Designing a minibinder against the toxin RelE

The surface this binder covers on RelE, an addiction module toxin from the Patescibacteria group, takes in part of a helix, an arginine on a strand, and loops bearing a tryptophan, a tyrosine and proline residues. The binder, 65 residues long, meets it with two helices. All structures and outcomes here are computed, so experiments might show different effects on binding.

Target sequence: MTYQIQVQKSAKKQLDKIPSIYRSKIGKAIDSLAFDPFQGKKLEGELRGNYSIRVWPYRIIYQIYKKELIVLIIEVGHRQGIY

Starting binder sequence: MTDEEIKQQEKNAIKTLPFEIEAAKVAVINAINAGDKKKTKEHADELTQLKKNLQSAIDIYEELQ

Predicted structure:
């Protein structure tokens, strides 16, 4: 059973700004979500309903639509956010 | 970001991540001693992630040399 990966417009813009050396690693991690979207950490609080995986130095936030078999990539952000 | 800026960030991370790893080890021990199984798992998972982060930083730094 595999999920279809969809990338929200804002996340795509974030990915376009990321240097290729990191973007390649992020891409592989996103692809792995098609086979196991539940490998990520289930988020709580304000981010409830979302999951995350960490791909140094970035974090990927996504949603799982089990019925539709879709993984929606919401955000790709730098862990530190300062640089 | 330029390759030089990336190299500097990774060099800084290689210097600081070992301290974060040691702090996470202490957090695991403290959670074990408190009998808090949930926090023990959370800190152990964080320790694992930090070790992966350090290896990634090293790999990236060396790739850009």
């Amino acid at each position: 059973m595999t999920y279809q990966i969809q990338v929200q417009k804002s996340a795509k813009k974030q990915l376009d700004k990321i240097p290729s050396i990191y973007r390649s690693k992020i891409g592989k991690a996103i692809d792995s979500l098609a086979f196991d979207p539940f490998q990520g950490k289930k988020l709580e609080g304000e981010l409830r309903g979302n999951y995350s995986i960490r791909v140094w130095p970035y974090r990927i936030i996504y949603q799982i639509y089990k019925k539709e078999l879709i993984v929606l990539i919401i955000e790709v952000g730098h862990r530190q956010g300062i640089y | 970001m330029t390759d030089e800026e990336i190299k500097q960030q990774e060099k800084n991370a290689i210097k600081t991540l070992p301290f974060e790893i040691e702090a996470a080890k202490v957090a695991v021990i403290n959670a074990i001693n408190a009998g808090d199984k949930k926090k023990t798992k959370e800190h152990a998972d964080e320790l694992t992630q930090l070790k992966k982060n350090l290896q990634s930083a090293i790999d990236i730094y060396e790739e850009l040399q």

At the start, the binder's first helix contacts target P19, Y22, W56 and Y83, while its second contacts I21, Y22, K25, R54 and W56. Each variant is made from the running best and compared with it.

What happens with Q9→F, which replaces a first-helix glutamine resting against target Y83? Predicted binding is much stronger, and this variant becomes the running best. The phenylalanine sits against target W56, P57 and H78, whose rings probably suit a flat, nonpolar side chain better than a polar amide.

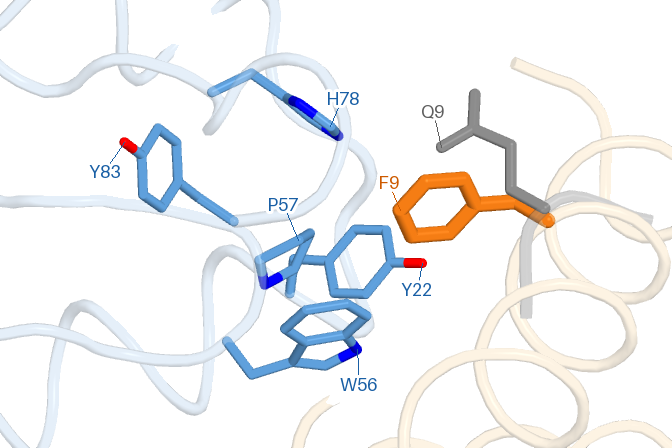
Q9→F with the old side chain in gray, the new one in orange, and target Y22, W56, P57, H78 and Y83 in blue. Dashes in these pictures mark polar contacts in a single prediction; the text follows the consensus of the predictions, so the two can differ.

How does the binder fare with F9→I and E63→L, changing that ring and a second-helix glutamate touching target I21? The calculation strongly disfavors the pair and cannot place the binder reliably. Branched isoleucine may be a poor stand-in for the ring, but either substitution could be responsible.

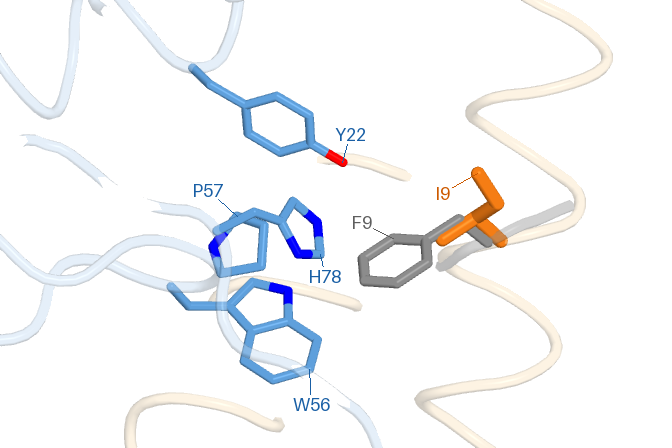
F9→I beside target Y22, W56, P57 and H78.

Binder E10, in the first helix, hydrogen-bonds to target Y22 and W56, so what does E10→M do? Predicted binding is much weaker, with no dependable arrangement of the complex. Methionine has similar reach but lacks the carboxylate oxygens, which suggests that those hydrogen bonds help position the binder.

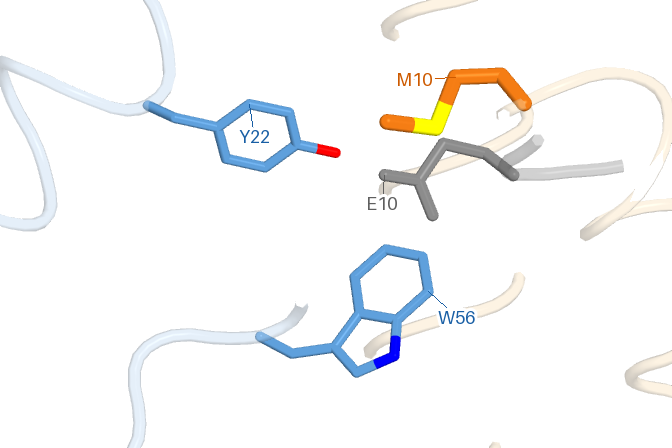
E10→M with target Y22 and W56.

What follows from I6→M, where the first helix lies against target P19 and Y22? This variant is heavily disfavored by the calculation, and its position on the target becomes uncertain. Both residues are nonpolar, so the compact, branched shape of isoleucine may be what suits this spot.

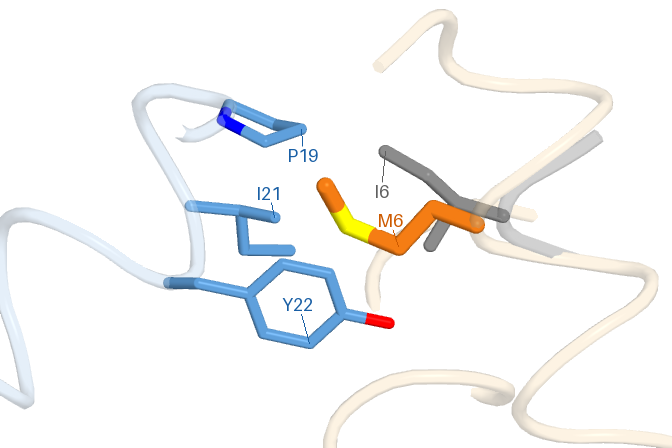
I6→M near target P19, I21 and Y22.

What about K7→L in the first helix and H43→N in the second, where neither old residue keeps contact with the target? Predicted binding is stronger, and both substitutions join the running best. The new residues make no lasting target contact either, so contacts do not explain the gain, and neither can be credited alone.

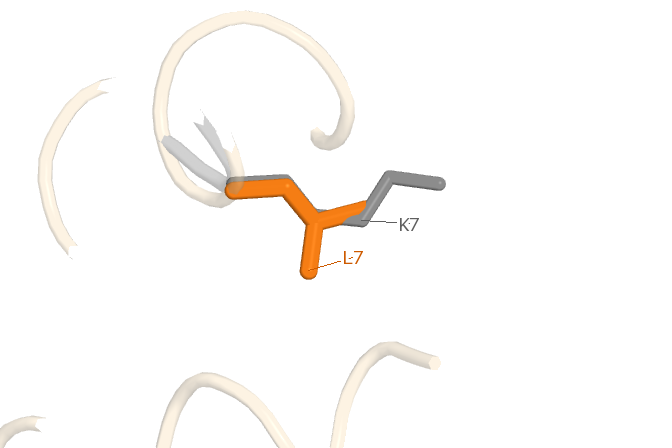
K7→L, with no target residue close enough to be drawn.

How does Q49→K affect the second helix, where the glutamine leans on target R54? It makes predicted binding much weaker, and no trustworthy placement emerges. A likely cause is repulsion between the new lysine and the positively charged arginine.

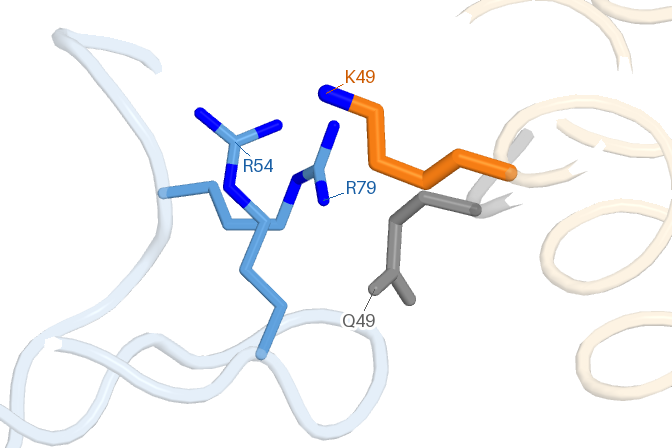
Q49→K with target R54 and R79.

One turn along, binder N53 touches target W56, so what comes of N53→W? The calculation disfavors it. The tryptophan reaches both R54 and W56 on the target, but binder E10 loses its packing against target Y22, and binder I60 loses target K25. The bulky ring may gain its contact by shifting the rest of the interface.

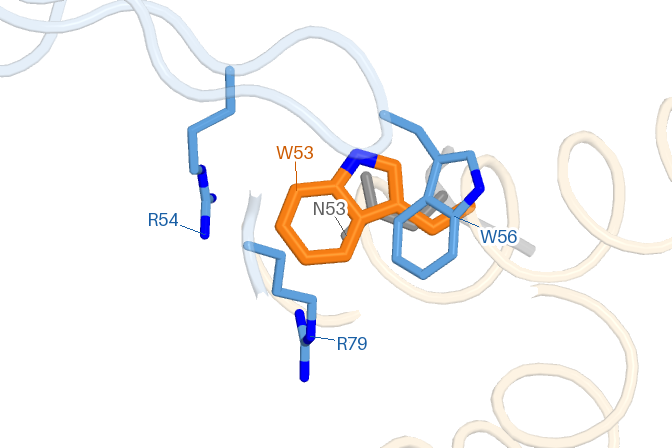
N53→W alongside target R54, W56 and R79.

What is the effect of L17→K, at a first-helix leucine lying against target W56? Predicted binding becomes far weaker. Lysine still touches W56, so a lost contact is not the explanation. Possibly its charged tip is costly to hold beside the ring, where leucine offers only nonpolar surface.

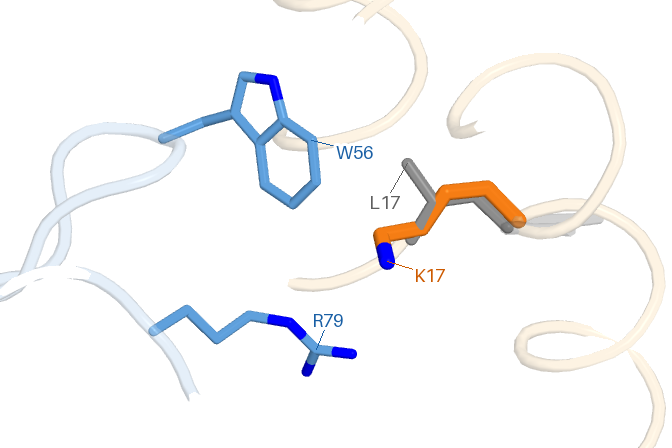
L17→K with target W56 and R79.

What if the binder's asparagine beside target W56 changes through N53→D? This substitution is favored by the calculation and is carried into the running best. Aspartate keeps the W56 contact and adds a salt bridge to target R54, while binder K38 gains one to target E44. The benefit plausibly comes from adding a complementary charge with almost no change in size.

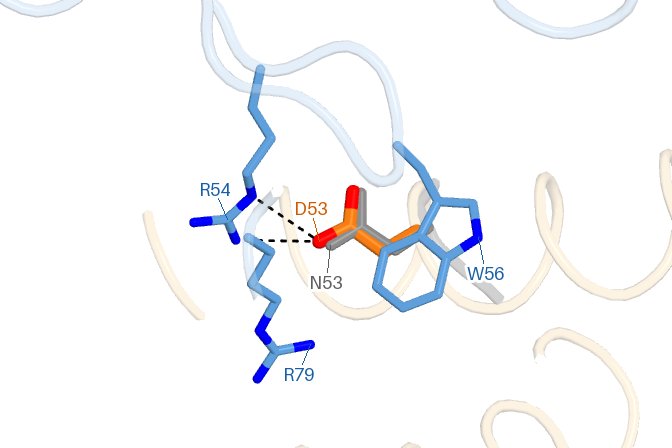
N53→D alongside target R54, W56 and R79.

Binder A57, in the second helix, also touches target W56, so how does A57→Y fare? Much weaker predicted binding results, and the binder has no well-defined position. There is probably too little room for a tyrosine ring where a methyl group meets the target.

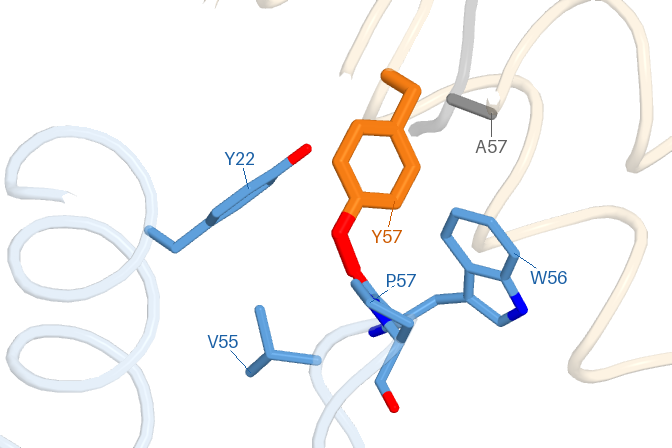
A57→Y among target Y22, V55, W56 and P57.

What does E63→P do near the end of the second helix, where the glutamate touches target I21 and now forms a salt bridge with K25? Predicted binding is weaker. Proline holds no regular contact with the target, and binder I60 also loses K25. Both the missing charge and proline's tendency to disturb a helix may contribute.

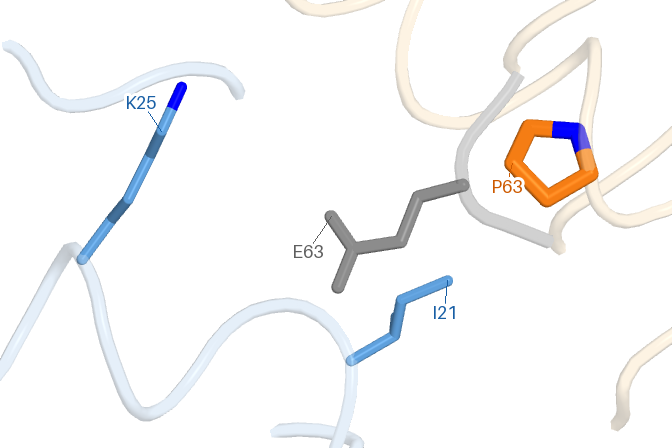
E63→P near target I21 and K25.

How do N12→K and I60→L work together, given that binder N12 has no stable target contact and I60 rests on target Y22 and K25? The pair is disfavored by the calculation. K12, in the first helix, remains unengaged, while L60, in the second, keeps Y22 but trades K25 for I21. Leucine's different branching may fit less well, though the lysine's effect cannot be separated out.

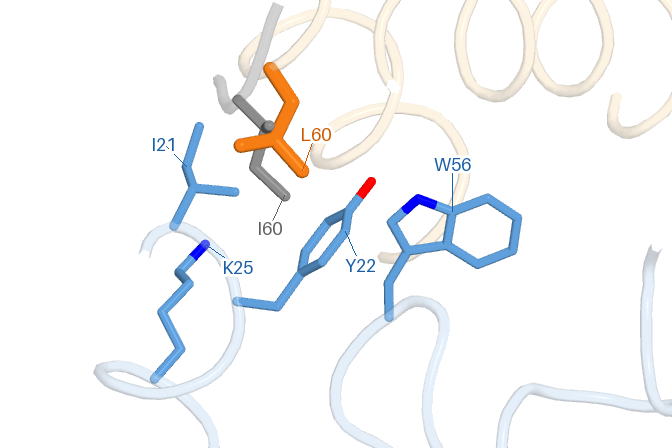
I60→L with target I21, Y22, K25 and W56.

What happens when E10→I and E46→H replace the glutamate hydrogen-bonded to target Y22 and W56 and a second-helix glutamate paired with target R54? Predicted binding is far weaker, and the complex cannot be modelled with confidence. Removing both carboxylates probably costs polar anchors on both helices. Since changing E10 alone was already damaging, this says little about E46 itself.

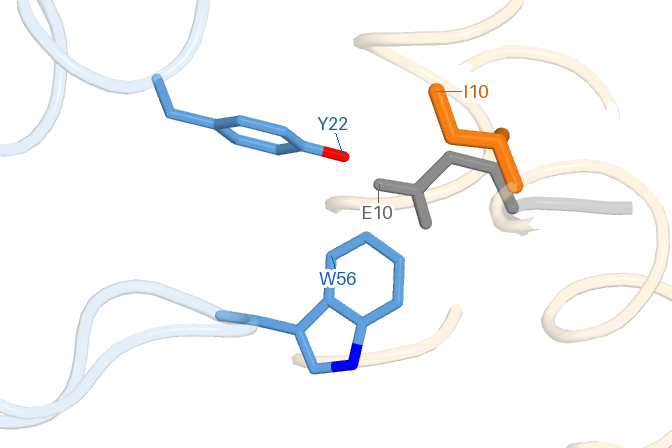
E10→I with target Y22 and W56.

Binder K38, in the second helix, forms a salt bridge with target E44, so what follows from K38→V? Predicted binding is essentially unchanged, and the running best keeps its lysine. Valine finds no regular partner on the target, suggesting that this bridge adds little, perhaps because water competes for both charges.

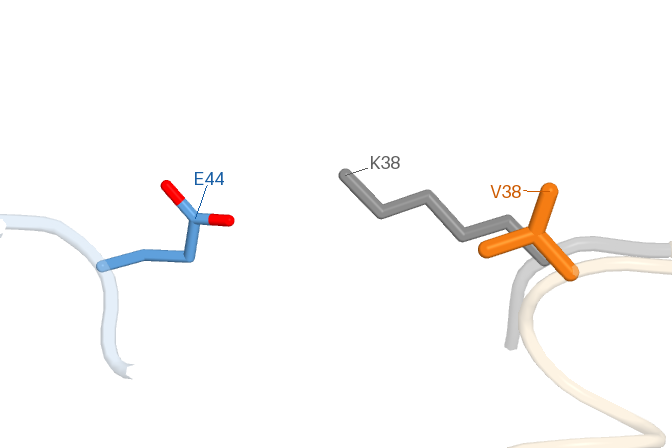
K38→V with target E44.

What about A13→K, at a first-helix alanine against target W56, together with E63→D, at the glutamate contacting target I21 and K25? The calculation strongly disfavors this variant and leaves its placement unresolved. Lysine may crowd W56, and the shorter aspartate may reach K25 less easily, but their separate effects are unknown.

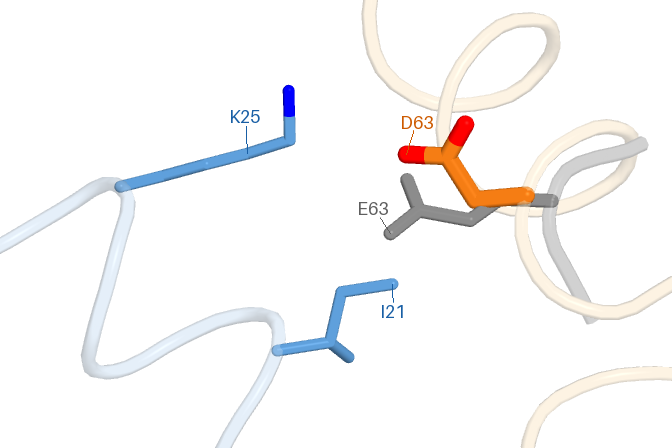
E63→D near target I21 and K25.

How does the binder respond to D53→S, at the aspartate that pairs with target R54 and touches W56? Its predicted binding is much weaker. Serine retains W56 but forms no salt bridge. Elsewhere, binder M1 picks up target P19, and the bridge from binder K38 to target E44 disappears. Because that bridge seemed dispensable, losing the charge beside R54 is the likelier cause.

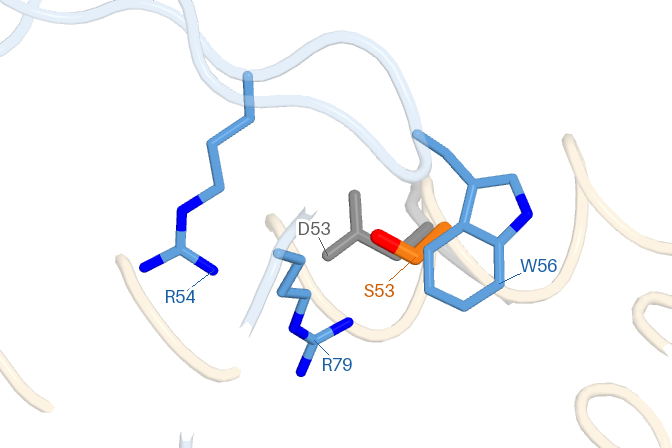
D53→S alongside target R54, W56 and R79.

What comes of Q49→V and L64→Q, at second-helix residues touching target R54 and I21 respectively? Together they are heavily disfavored by the calculation. Both positions keep their partners, while binder M1 gains target P19 and binder E63 loses I21, so the contacts do not readily explain so large an effect. Valine's low preference for helices, or a polar amide beside nonpolar I21, could contribute.

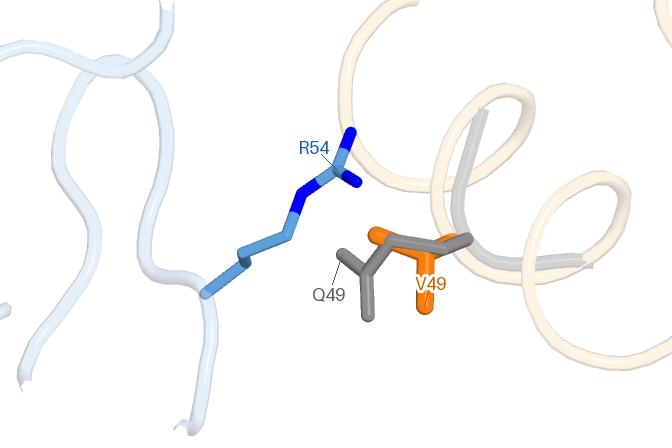
Q49→V with target R54.

The best design overall carries K7→L, Q9→F, H43→N and N53→D. Its predicted binding is much stronger than that of the starting design, and its interface is modelled with confidence.

Final binder sequence: MTDEEILQFEKNAIKTLPFEIEAAKVAVINAINAGDKKKTKENADELTQLKKDLQSAIDIYEELQ

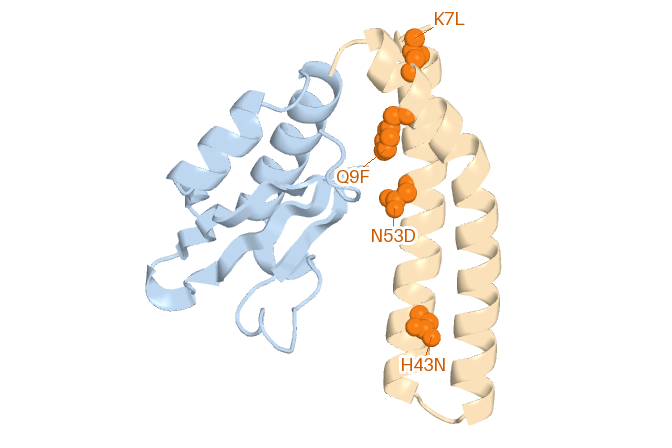
The whole final complex, with the target in pale blue, the binder in pale orange, and side chains that differ from the start as orange spheres.

The predictions favor a binder that surrounds target W56 with closely fitting side chains: an aromatic ring at position 9 that also meets target P57 and H78, a nonpolar leucine at 17, and a small residue at 57 and probably at 13. Around the target's helix, they favor isoleucine at binder position 6 and a glutamate at 10 that hydrogen-bonds to both Y22 and W56. Binder I60, E63 and L64 extend the interface over target I21, Y22 and K25, though the evidence for positions 60 and 64 comes only from paired substitutions.

Beside target R54, the calculation prefers a compact negative charge at binder position 53. Binder E46 supplies another salt bridge to that arginine, while the bridge from binder K38 to target E44 appears optional. The changes to avoid, on these predictions, are lysine at 17 or 49, bulky rings at 53 or 57, methionine at 6, proline at 63, and removal of the carboxylate at 10 or 53.